The target is phosphopantetheinyl transferase from Clostridium.

Target sequence: MVKKIGNFNFIYVKDFYEISSIKIFHKLIKKENVIIIINSNETKNKFPIYKYLTYDETKKSKKYIRKEDRYNFHISHSIVNFLFMQWIGCEVEELPLKKGIFFKPYIDNDYQYKYNITHSKHCIAIIFSNLEVGIDVEYINRDIEHEVIIKGCFHKKEKERQLLNKIEFYRTWVAKEAYIKSIGKGLYKAIDTIYVEKELENYIQMYDEEEKVRQCVYIFEPFKNYIGGICINE

Starting nanobody (VHH) binder, numbered sequentially along its chain: EVQLVESGGGLVQPGGSLTLSCAASGSTFSIDDMAWYRQAPGKKRELVAGINDEGDTFYMDSVKGRFTISRDNAKNSVYLQMNSLRAEDTAVYYCAAALGEGSGLYYWGQGTLVTVSS

The two are predicted to dock like this:
């Protein structure tokens, strides 16, 4: 199923055949953004496990304690690797998998395609774009002690506001994560240097005090009880 | 759920050495990336060093060659060996950790004070 919102093309996928048969990925990524969304509860035995993983990725997958997280790793990396194998015309061990200075993985390619992977519980999301991107999805855990997290790591302006309810917390959290991923710094960016300036229905505007920039993060619902965020770093 | 506990801070003379430790406890989660931050009085918290689950490291320029980050995945622990300490290294040092690639949750310790003074 394909769902288009603005320049975001959301493609809900149930098995690997849908990935391997999609002819228009190349055309879409050149001008717009492609987001692949998978419910990993519905994909048992429908995706290859090891065929499109490098040796190093296979070793890394085995460090996941939870089999659910390992499965999500296998599916997401297999899709990314398969698509780049087709676009570059190489075997999986020949993929130019690299890491940026702050360890964000990327695949060196002549099309300048960028990607980012996220998963939470049973939701897998992968974005492809010709711009630097970040994506994050989070399962809404009703038992989360979100006030402790806010006190521990959010900006003081956010600590000084009324306590966020759990939905507002997850919207803010995915926005911060998607932004941080889009700039390629991950953990090496202190999240208390970023705060929400303005919240709209489908967008959060944030200010980064270190970079002195404003950035919007698109907020979406991949599945019931999940919140997602996308940041395009133009 | 996950707790990070720093230790090893204290008072040391310029030119001295300290080793900071950070142990993760609680959750069954696999810890992916770990880092040390520091915050000096009146200054913003800054990244000092980071290490991923494969052992790749990053250092801020002012500590390169003096500090070494390392980790023991079996103990869920990260270490910061600090050599040739200077007065400007005086700060509260914080451990930080991320769970799993793509999850994005970050945990912080409560900090350990390092004072470099004669």
């Amino acid at each position: 199923m394909v769902k288009k919102i603005g320049n975001f093309n959301f493609i809900y996928v149930k098995d690997f055949y849908e990935i391997s048969s999609i002819k228009i990925f190349h055309k879409l990524i050149k001008k717009e953004n492609v987001i692949i969304i998978i419910n990993s509860n519905e994909t048992k035995n429908k995706f290859p496990i090891y065929k499109y993983l490098t040796y190093d990725e296979t070793k890394k997958s085995k460090k996941y304690i939870r089999k659910e997280d390992r499965y999500n790793f296998h599916i997401s990396h297999s899709i990314v690797n398969f698509l780049f194998m087709q676009w570059i015309g190489c075997e999986v061990e020949e993929l130019p998998l690299k890491k940026g200075i702050f360890f964000k993985p990327y695949i060196d390619n002549d099309y300048q395609y960028k990607y980012n992977i996220t998963h939470s519980k049973h939701c897998i999301a992968i974005i492809f774009s010709n711009l630097e991107v970040g994506i994050d999805v989070e399962y809404i855990n009703r038992d989360i002690e979100h006030e402790v997290i806010i006190k521990g790591c959010f900006h003081k302006k956010e600590k000084e506001r009324q306590l966020l309810n759990k939905i507002e917390f997850y919207r803010t959290w995915v926005a911060k994560e998607a932004y941080i991923k889009s700039i390629g710094k991950g953990l090496y960016k202190a999240i208390d240097t970023i705060y929400v300036e303005k919240e709209l229905e489908n967008y959060i505007q944030m200010y980064d005090e270190e970079e002195k920039v404003r950035q919007c993060v698109y907020i979406f619902e991949p599945f019931k009880n999940y919140i997602g965020g996308i940041c395009i770093n133009e | 759920e996950v707790q990070l506990v720093e230790s090893g801070g204290g008072l040391v003379q310029p030119g001295g050495s300290l080793t900071l430790s950070c142990a993760a406890s609680g959750s069954t989660f696999s810890i992916d990336d770990m880092a040390w931050y520091r915050q000096a009085p009146g200054k913003k918290r800054e990244l000092v060093a980071g290490i991923n689950d494969e052992g790749d490291t990053f250092y801020m320029d002012s500590v390169k060659g003096r500090f070494t980050i390392s980790r023991d995945n079996a103990k869920n622990s990260v270490y910061l060996q600090m050599n040739s300490l200077r007065a400007e290294d005086t700060a509260v040092y914080y451990c930080a950790a991320a769970l799993g690639e793509g999850s994005g949750l970050y945990y912080w310790g409560q900090g350990t004070l390092v004072t470099v003074s004669s």

All structures and changes in binding described here are predictions, not measurements.

## Mutant 1: F58A

F58A lowers computed binding, so the starting sequence remains the working design. In the binder's CDR2, F58 lies against target F102 and F103, whereas alanine reaches only F103. A methyl group is probably too small to cover this aromatic patch.

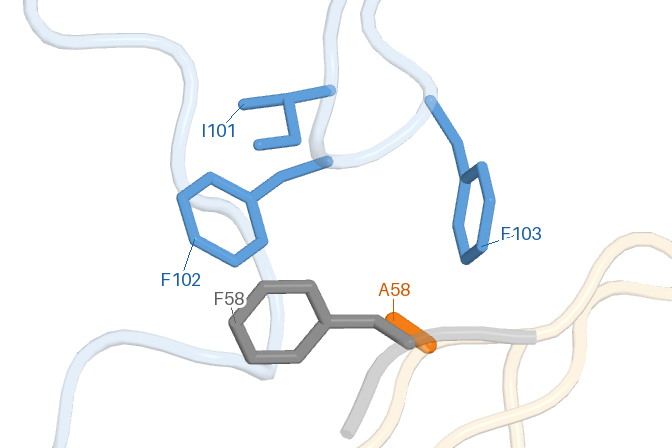
F58A beside target I101, F102 and F103, with the old side chain in gray, the new one in orange and target residues in blue. Throughout, dashed lines are the polar contacts of just the one model drawn; the text follows the consensus of the predictions, so the two can differ.

## Mutant 2: G102H and S103R

Together, the CDR3 edits G102H and S103R leave computed binding about level, and neither is kept. Histidine trades the glycine's backbone hydrogen bond to target T118 for packing against I117 and T118, while arginine only grazes target D136. Binder E101 loses its backbone bond to target H119, and binder Y106 loses contact with target W173 and E177. The new packing may offset these losses.

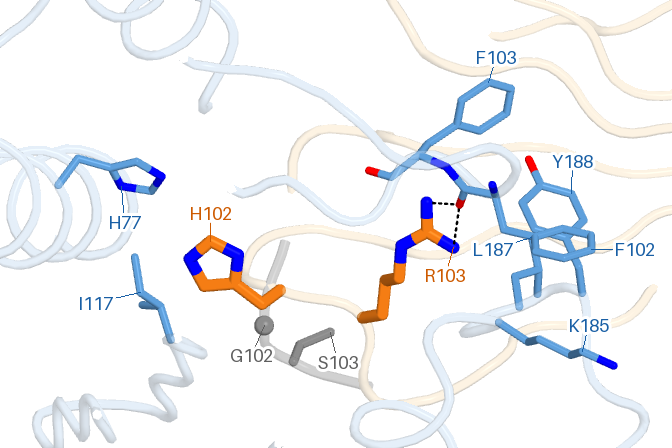
G102H and S103R, with target residues including H77, I117, K185 and L187.

## Mutant 3: G102A

G102A makes no appreciable difference in silico and is set aside. Alanine sits loosely by target I117, T118 and H119, and the binder's backbone bonds to T118 and H119 disappear. These bonds appear to contribute little in this design.

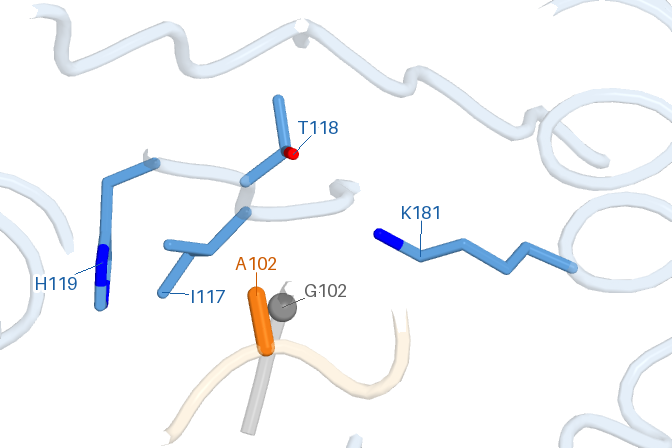
G102A near target I117, T118, H119 and K181.

## Mutant 4: F29I

With F29I, computed binding is essentially unchanged, and the working design stays as it is. The CDR1 phenylalanine rests on target R66, whereas isoleucine merely brushes target I65. Binder D56 also loses its salt bridge to target K99. The aromatic ring seems dispensable.

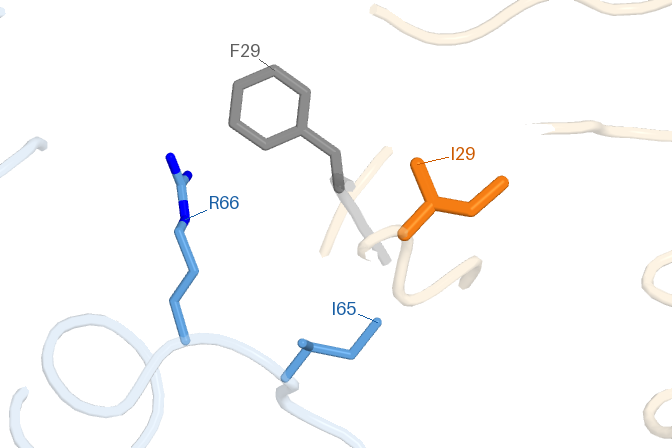
F29I beside target I65 and R66.

## Mutant 5: G102N

G102N performs on a par with the working design in silico and is not retained. Asparagine keeps the backbone hydrogen bond to target T118 and adds packing against I117 and T118. As with histidine, extra contact here brings no evident benefit.

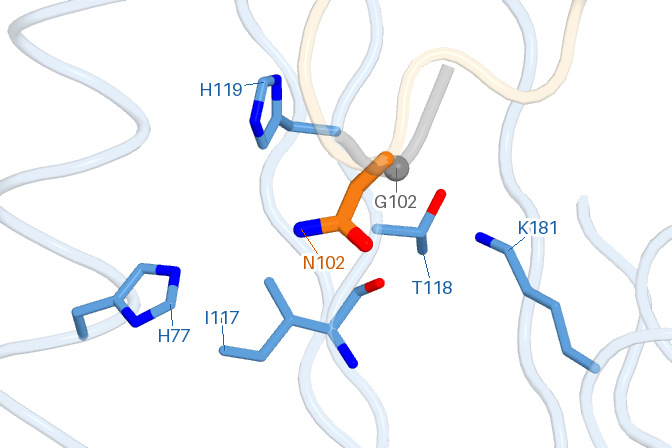
G102N among target H77, I117, T118, H119 and K181.

## Mutant 6: F58L

F58L gives a predicted gain and enters the working design. Leucine preserves the contacts with target F102 and F103 and also reaches Y188. Elsewhere, binder A98 meets target L187, and binder G102 forms a backbone-to-backbone hydrogen bond with target H119. Taken with the alanine result, this suggests that the aromatic patch needs a sizeable hydrophobic partner, and that a branched chain fits it better than a flat ring.

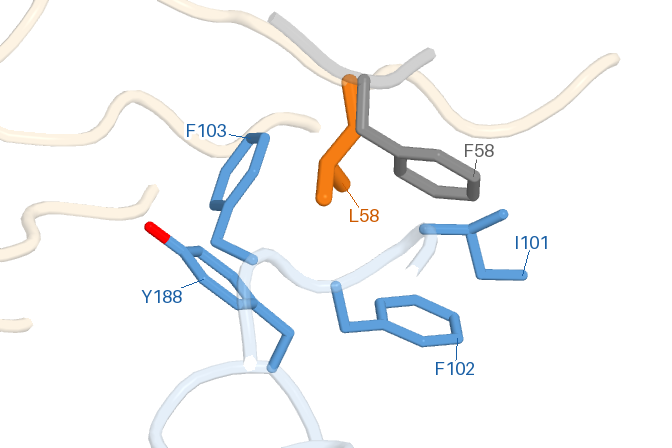
F58L with target I101, F102, F103 and Y188.

## Mutant 7: G104N

Computed binding goes up with G104N, which is carried forward alongside F58L. The CDR3 glycine offers only a backbone hydrogen bond to target W173. Asparagine instead bonds to the side chains of target T118, D136 and E138 and the backbones of H119 and V137, while its own backbone bonds to E138.

A neutral amide both donates and accepts hydrogen bonds, which plausibly suits this polar, acidic pocket. Binder E101 and G102 also gain bonds to target I65 and D69, respectively. The gain comes despite E101 approaching the like-charged D69 and the loss of a salt bridge between binder D32 and target K60.

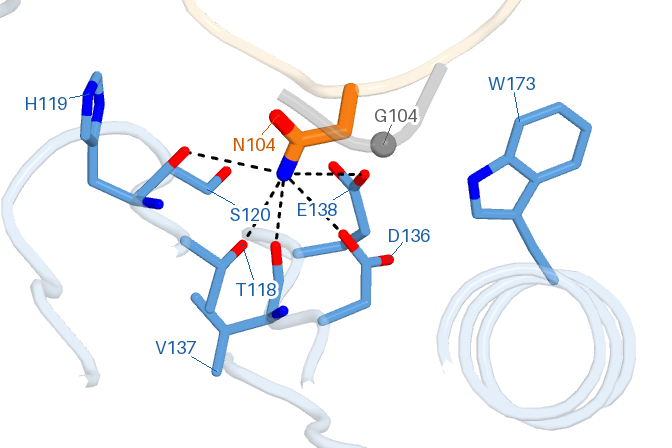
G104N among target T118, H119, D136, V137, E138 and W173.

## Mutant 8: D33I

D33I produces a large predicted loss and is dropped. The CDR1 aspartate lies against target L187, and isoleucine contacts both L187 and Y188, but the binder shifts on the target. Binder A35 loses both of those residues, and framework Y37 loses its hydrogen bond to the target L187 backbone. The branched side chain may gain its contact by displacing neighbors that are already well seated.

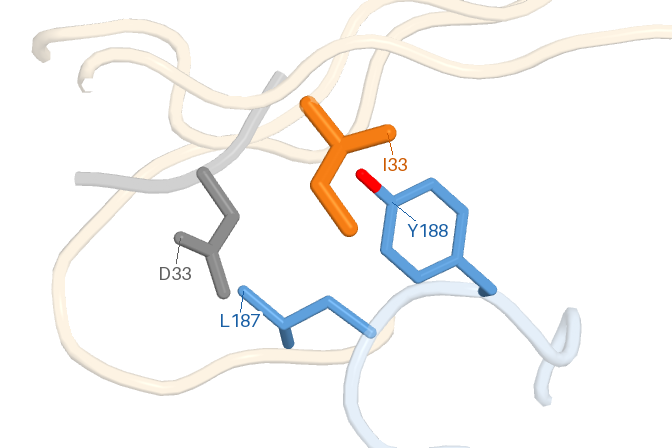
D33I next to target L187 and Y188.

## Mutant 9: L58F and N104D

The mutant combining L58F and N104D underperforms by a wide margin in silico, so the binder keeps L58 and N104. Phenylalanine touches the same target residues as leucine, including Y188, so reaching that tyrosine is not unique to leucine. Aspartate gains a salt bridge to target K181, but loses much of the amide's hydrogen bonding and places a negative charge beside target D136 and E138. Repulsion is a likely contributor, although the two edits are not separated here.

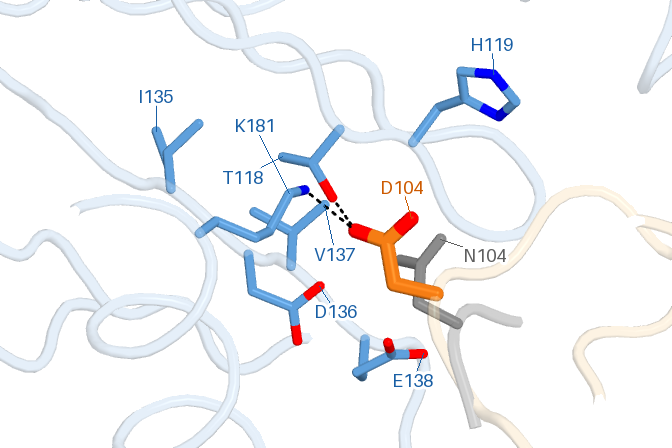
N104D with target T118, H119, D136, E138 and K181.

## Mutant 10: A96F

Computed binding falls sharply with A96F, and the edit is discarded. At the base of CDR3, alanine scarcely reaches target L187, whereas phenylalanine presses against it. Binder A35 then loses its contact with L187, binder Y106 its bond to the L187 backbone, and binder L105 its contact with target F169. There is probably too little room for a ring.

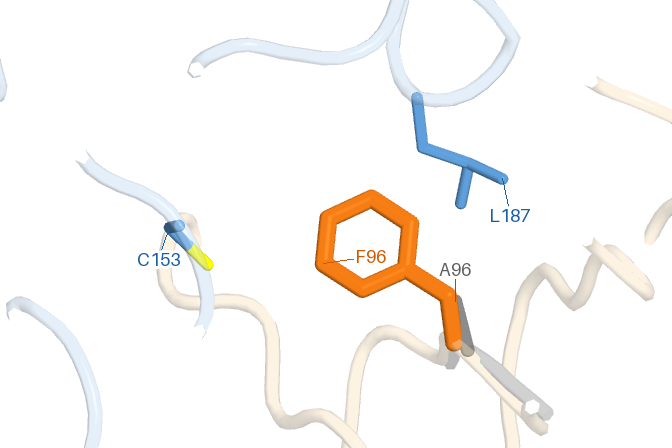
A96F near target C153 and L187.

## Mutant 11: G102A

Made in the working design that carries L58 and N104, G102A gives a predicted loss, and glycine stays. The glycine backbone now bonds to target D69 and S120, and alanine replaces these bonds with packing against target H119. Binder E101 and N104 also lose hydrogen bonds to target I65 and E138, respectively. The same edit is neutral in mutant 3, suggesting that the loop depends on glycine only in its newer arrangement.

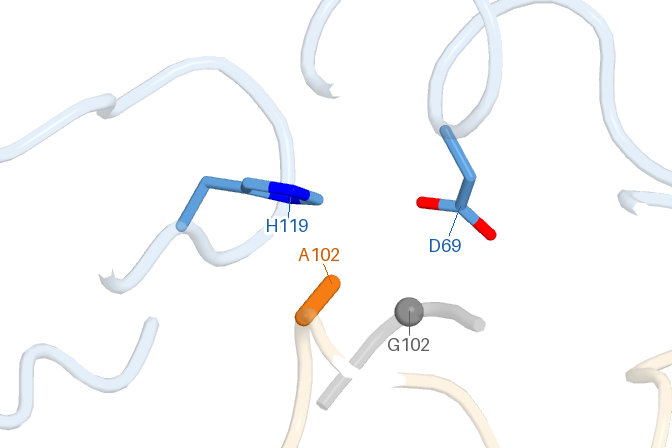
G102A with target D69 and H119, with the old binder superimposed on the new pose.

## Mutant 12: F29I and Y106H

F29I with Y106H outperforms the working design in silico, and both edits are carried forward. Binder position 29 remains at the margin, near target I65. In CDR3, histidine keeps the tyrosine's packing against target W173 and L187 and its hydrogen bond to E177, but not its bond to the L187 backbone. Binder A98 regains contact with target L187, while binder K44 loses its salt bridge to target E209.

A smaller polar ring may let the loop settle more closely. The neutral result for F29I in mutant 4 hints at a role for histidine, but comes from a different background, so the gain belongs to the pair.

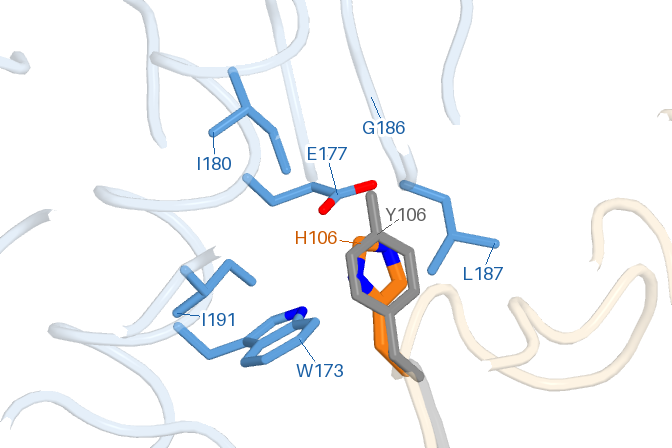
Y106H among target W173, E177, I180, G186, L187 and I191.

## Mutant 13: A98P and H106I

A large predicted loss follows from A98P with H106I, and neither is adopted. Proline weakens the CDR3 contact with target L187. Isoleucine touches L187 but gives up target W173 and the hydrogen bond to E177. The binder also moves, separating its A35 from target L187. Either a constrained backbone or the missing polar ring could be responsible.

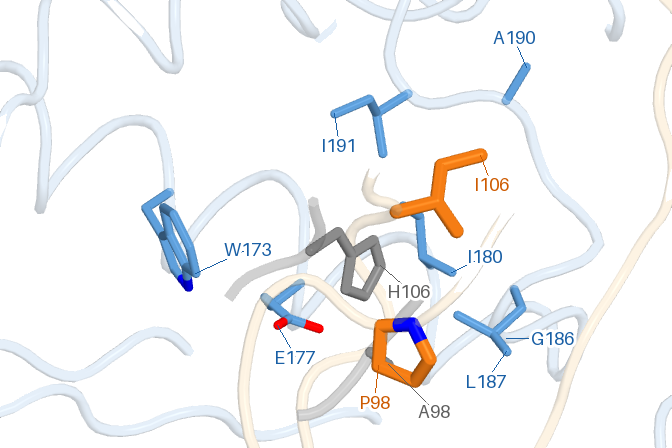
H106I and A98P, with target residues including W173, E177, L187 and A190.

## Mutant 14: N104G

The reversion N104G sends computed binding down, so asparagine is retained. Glycine only skims target E138 and W173, and the hydrogen bonds to target T118, H119, D136, V137 and E138 vanish. New contacts from binder S30 to target K63, Y64 and I65 apparently fail to compensate. This mirrors mutant 7 and supports a direct role for the amide.

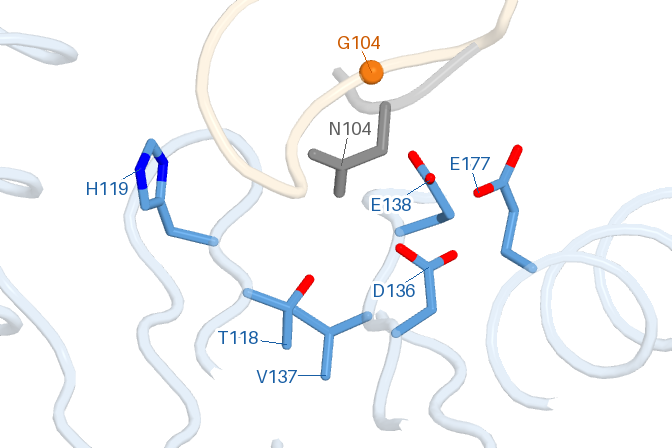
N104G with target T118, H119, D136, V137, E138 and E177.

## Mutant 15: H106L

H106L strongly underperforms in silico and is not kept. Leucine maintains packing against target W173 and L187 and adds I191, but cannot form the hydrogen bond to E177. Binder A98 also loses target L187, and binder E101 loses target I65. Tyrosine and histidine both bond to target E177, whereas leucine and isoleucine do not, so this site appears to need a polar ring more than added hydrophobic contact.

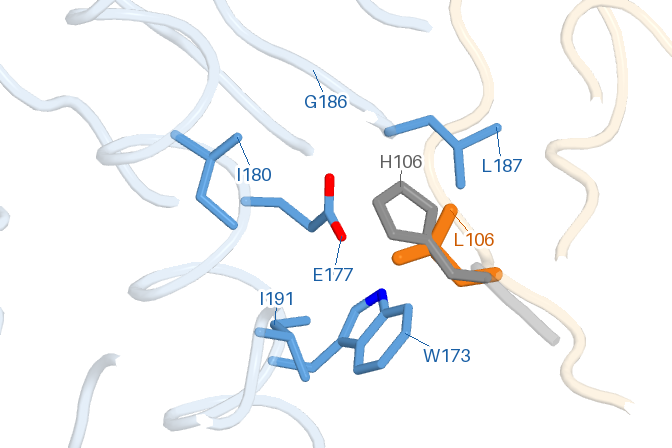
H106L among target W173, E177, I180, G186, L187 and I191.

## Final design

The best design overall is mutant 12, which carries F29I, F58L, G104N and Y106H. It shows a large predicted gain over the starting nanobody, and its interface is modelled with confidence.

Final sequence: EVQLVESGGGLVQPGGSLTLSCAASGSTISIDDMAWYRQAPGKKRELVAGINDEGDTLYMDSVKGRFTISRDNAKNSVYLQMNSLRAEDTAVYYCAAALGEGSNLHYWGQGTLVTVSS

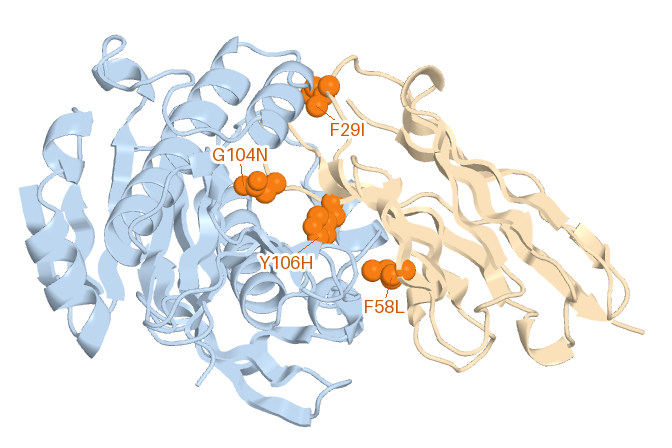
The final complex, with the target in pale blue, the binder in pale orange and the side chains that differ from the start as orange spheres.

## What the target wants from a binder

The predictions favor a neutral amide at binder position 104, where asparagine bonds into the pocket formed by target T118, D136 and E138. At binder position 106 they favor a polar ring, histidine in the best design, that lies against target W173 and L187 while bonding to E177. At binder position 58, leucine suits the aromatic patch of target F102, F103 and Y188 better than phenylalanine or alanine does. Glycine is preferred at binder position 102 once L58 and N104 are present, while position 29 accepts either phenylalanine or isoleucine.

Target L187 and Y188 form a hub for binder D33, A35, Y37 and A98, and the predictions favor leaving this arrangement intact. The changes to avoid are added hydrophobic bulk at binder positions 33 and 96, an aliphatic side chain at 106, truncation at 58 or 104, and probably a negative charge at 104. Around the hub, a new hydrophobic contact repeatedly comes with a predicted loss when existing packing and hydrogen bonds are given up for it.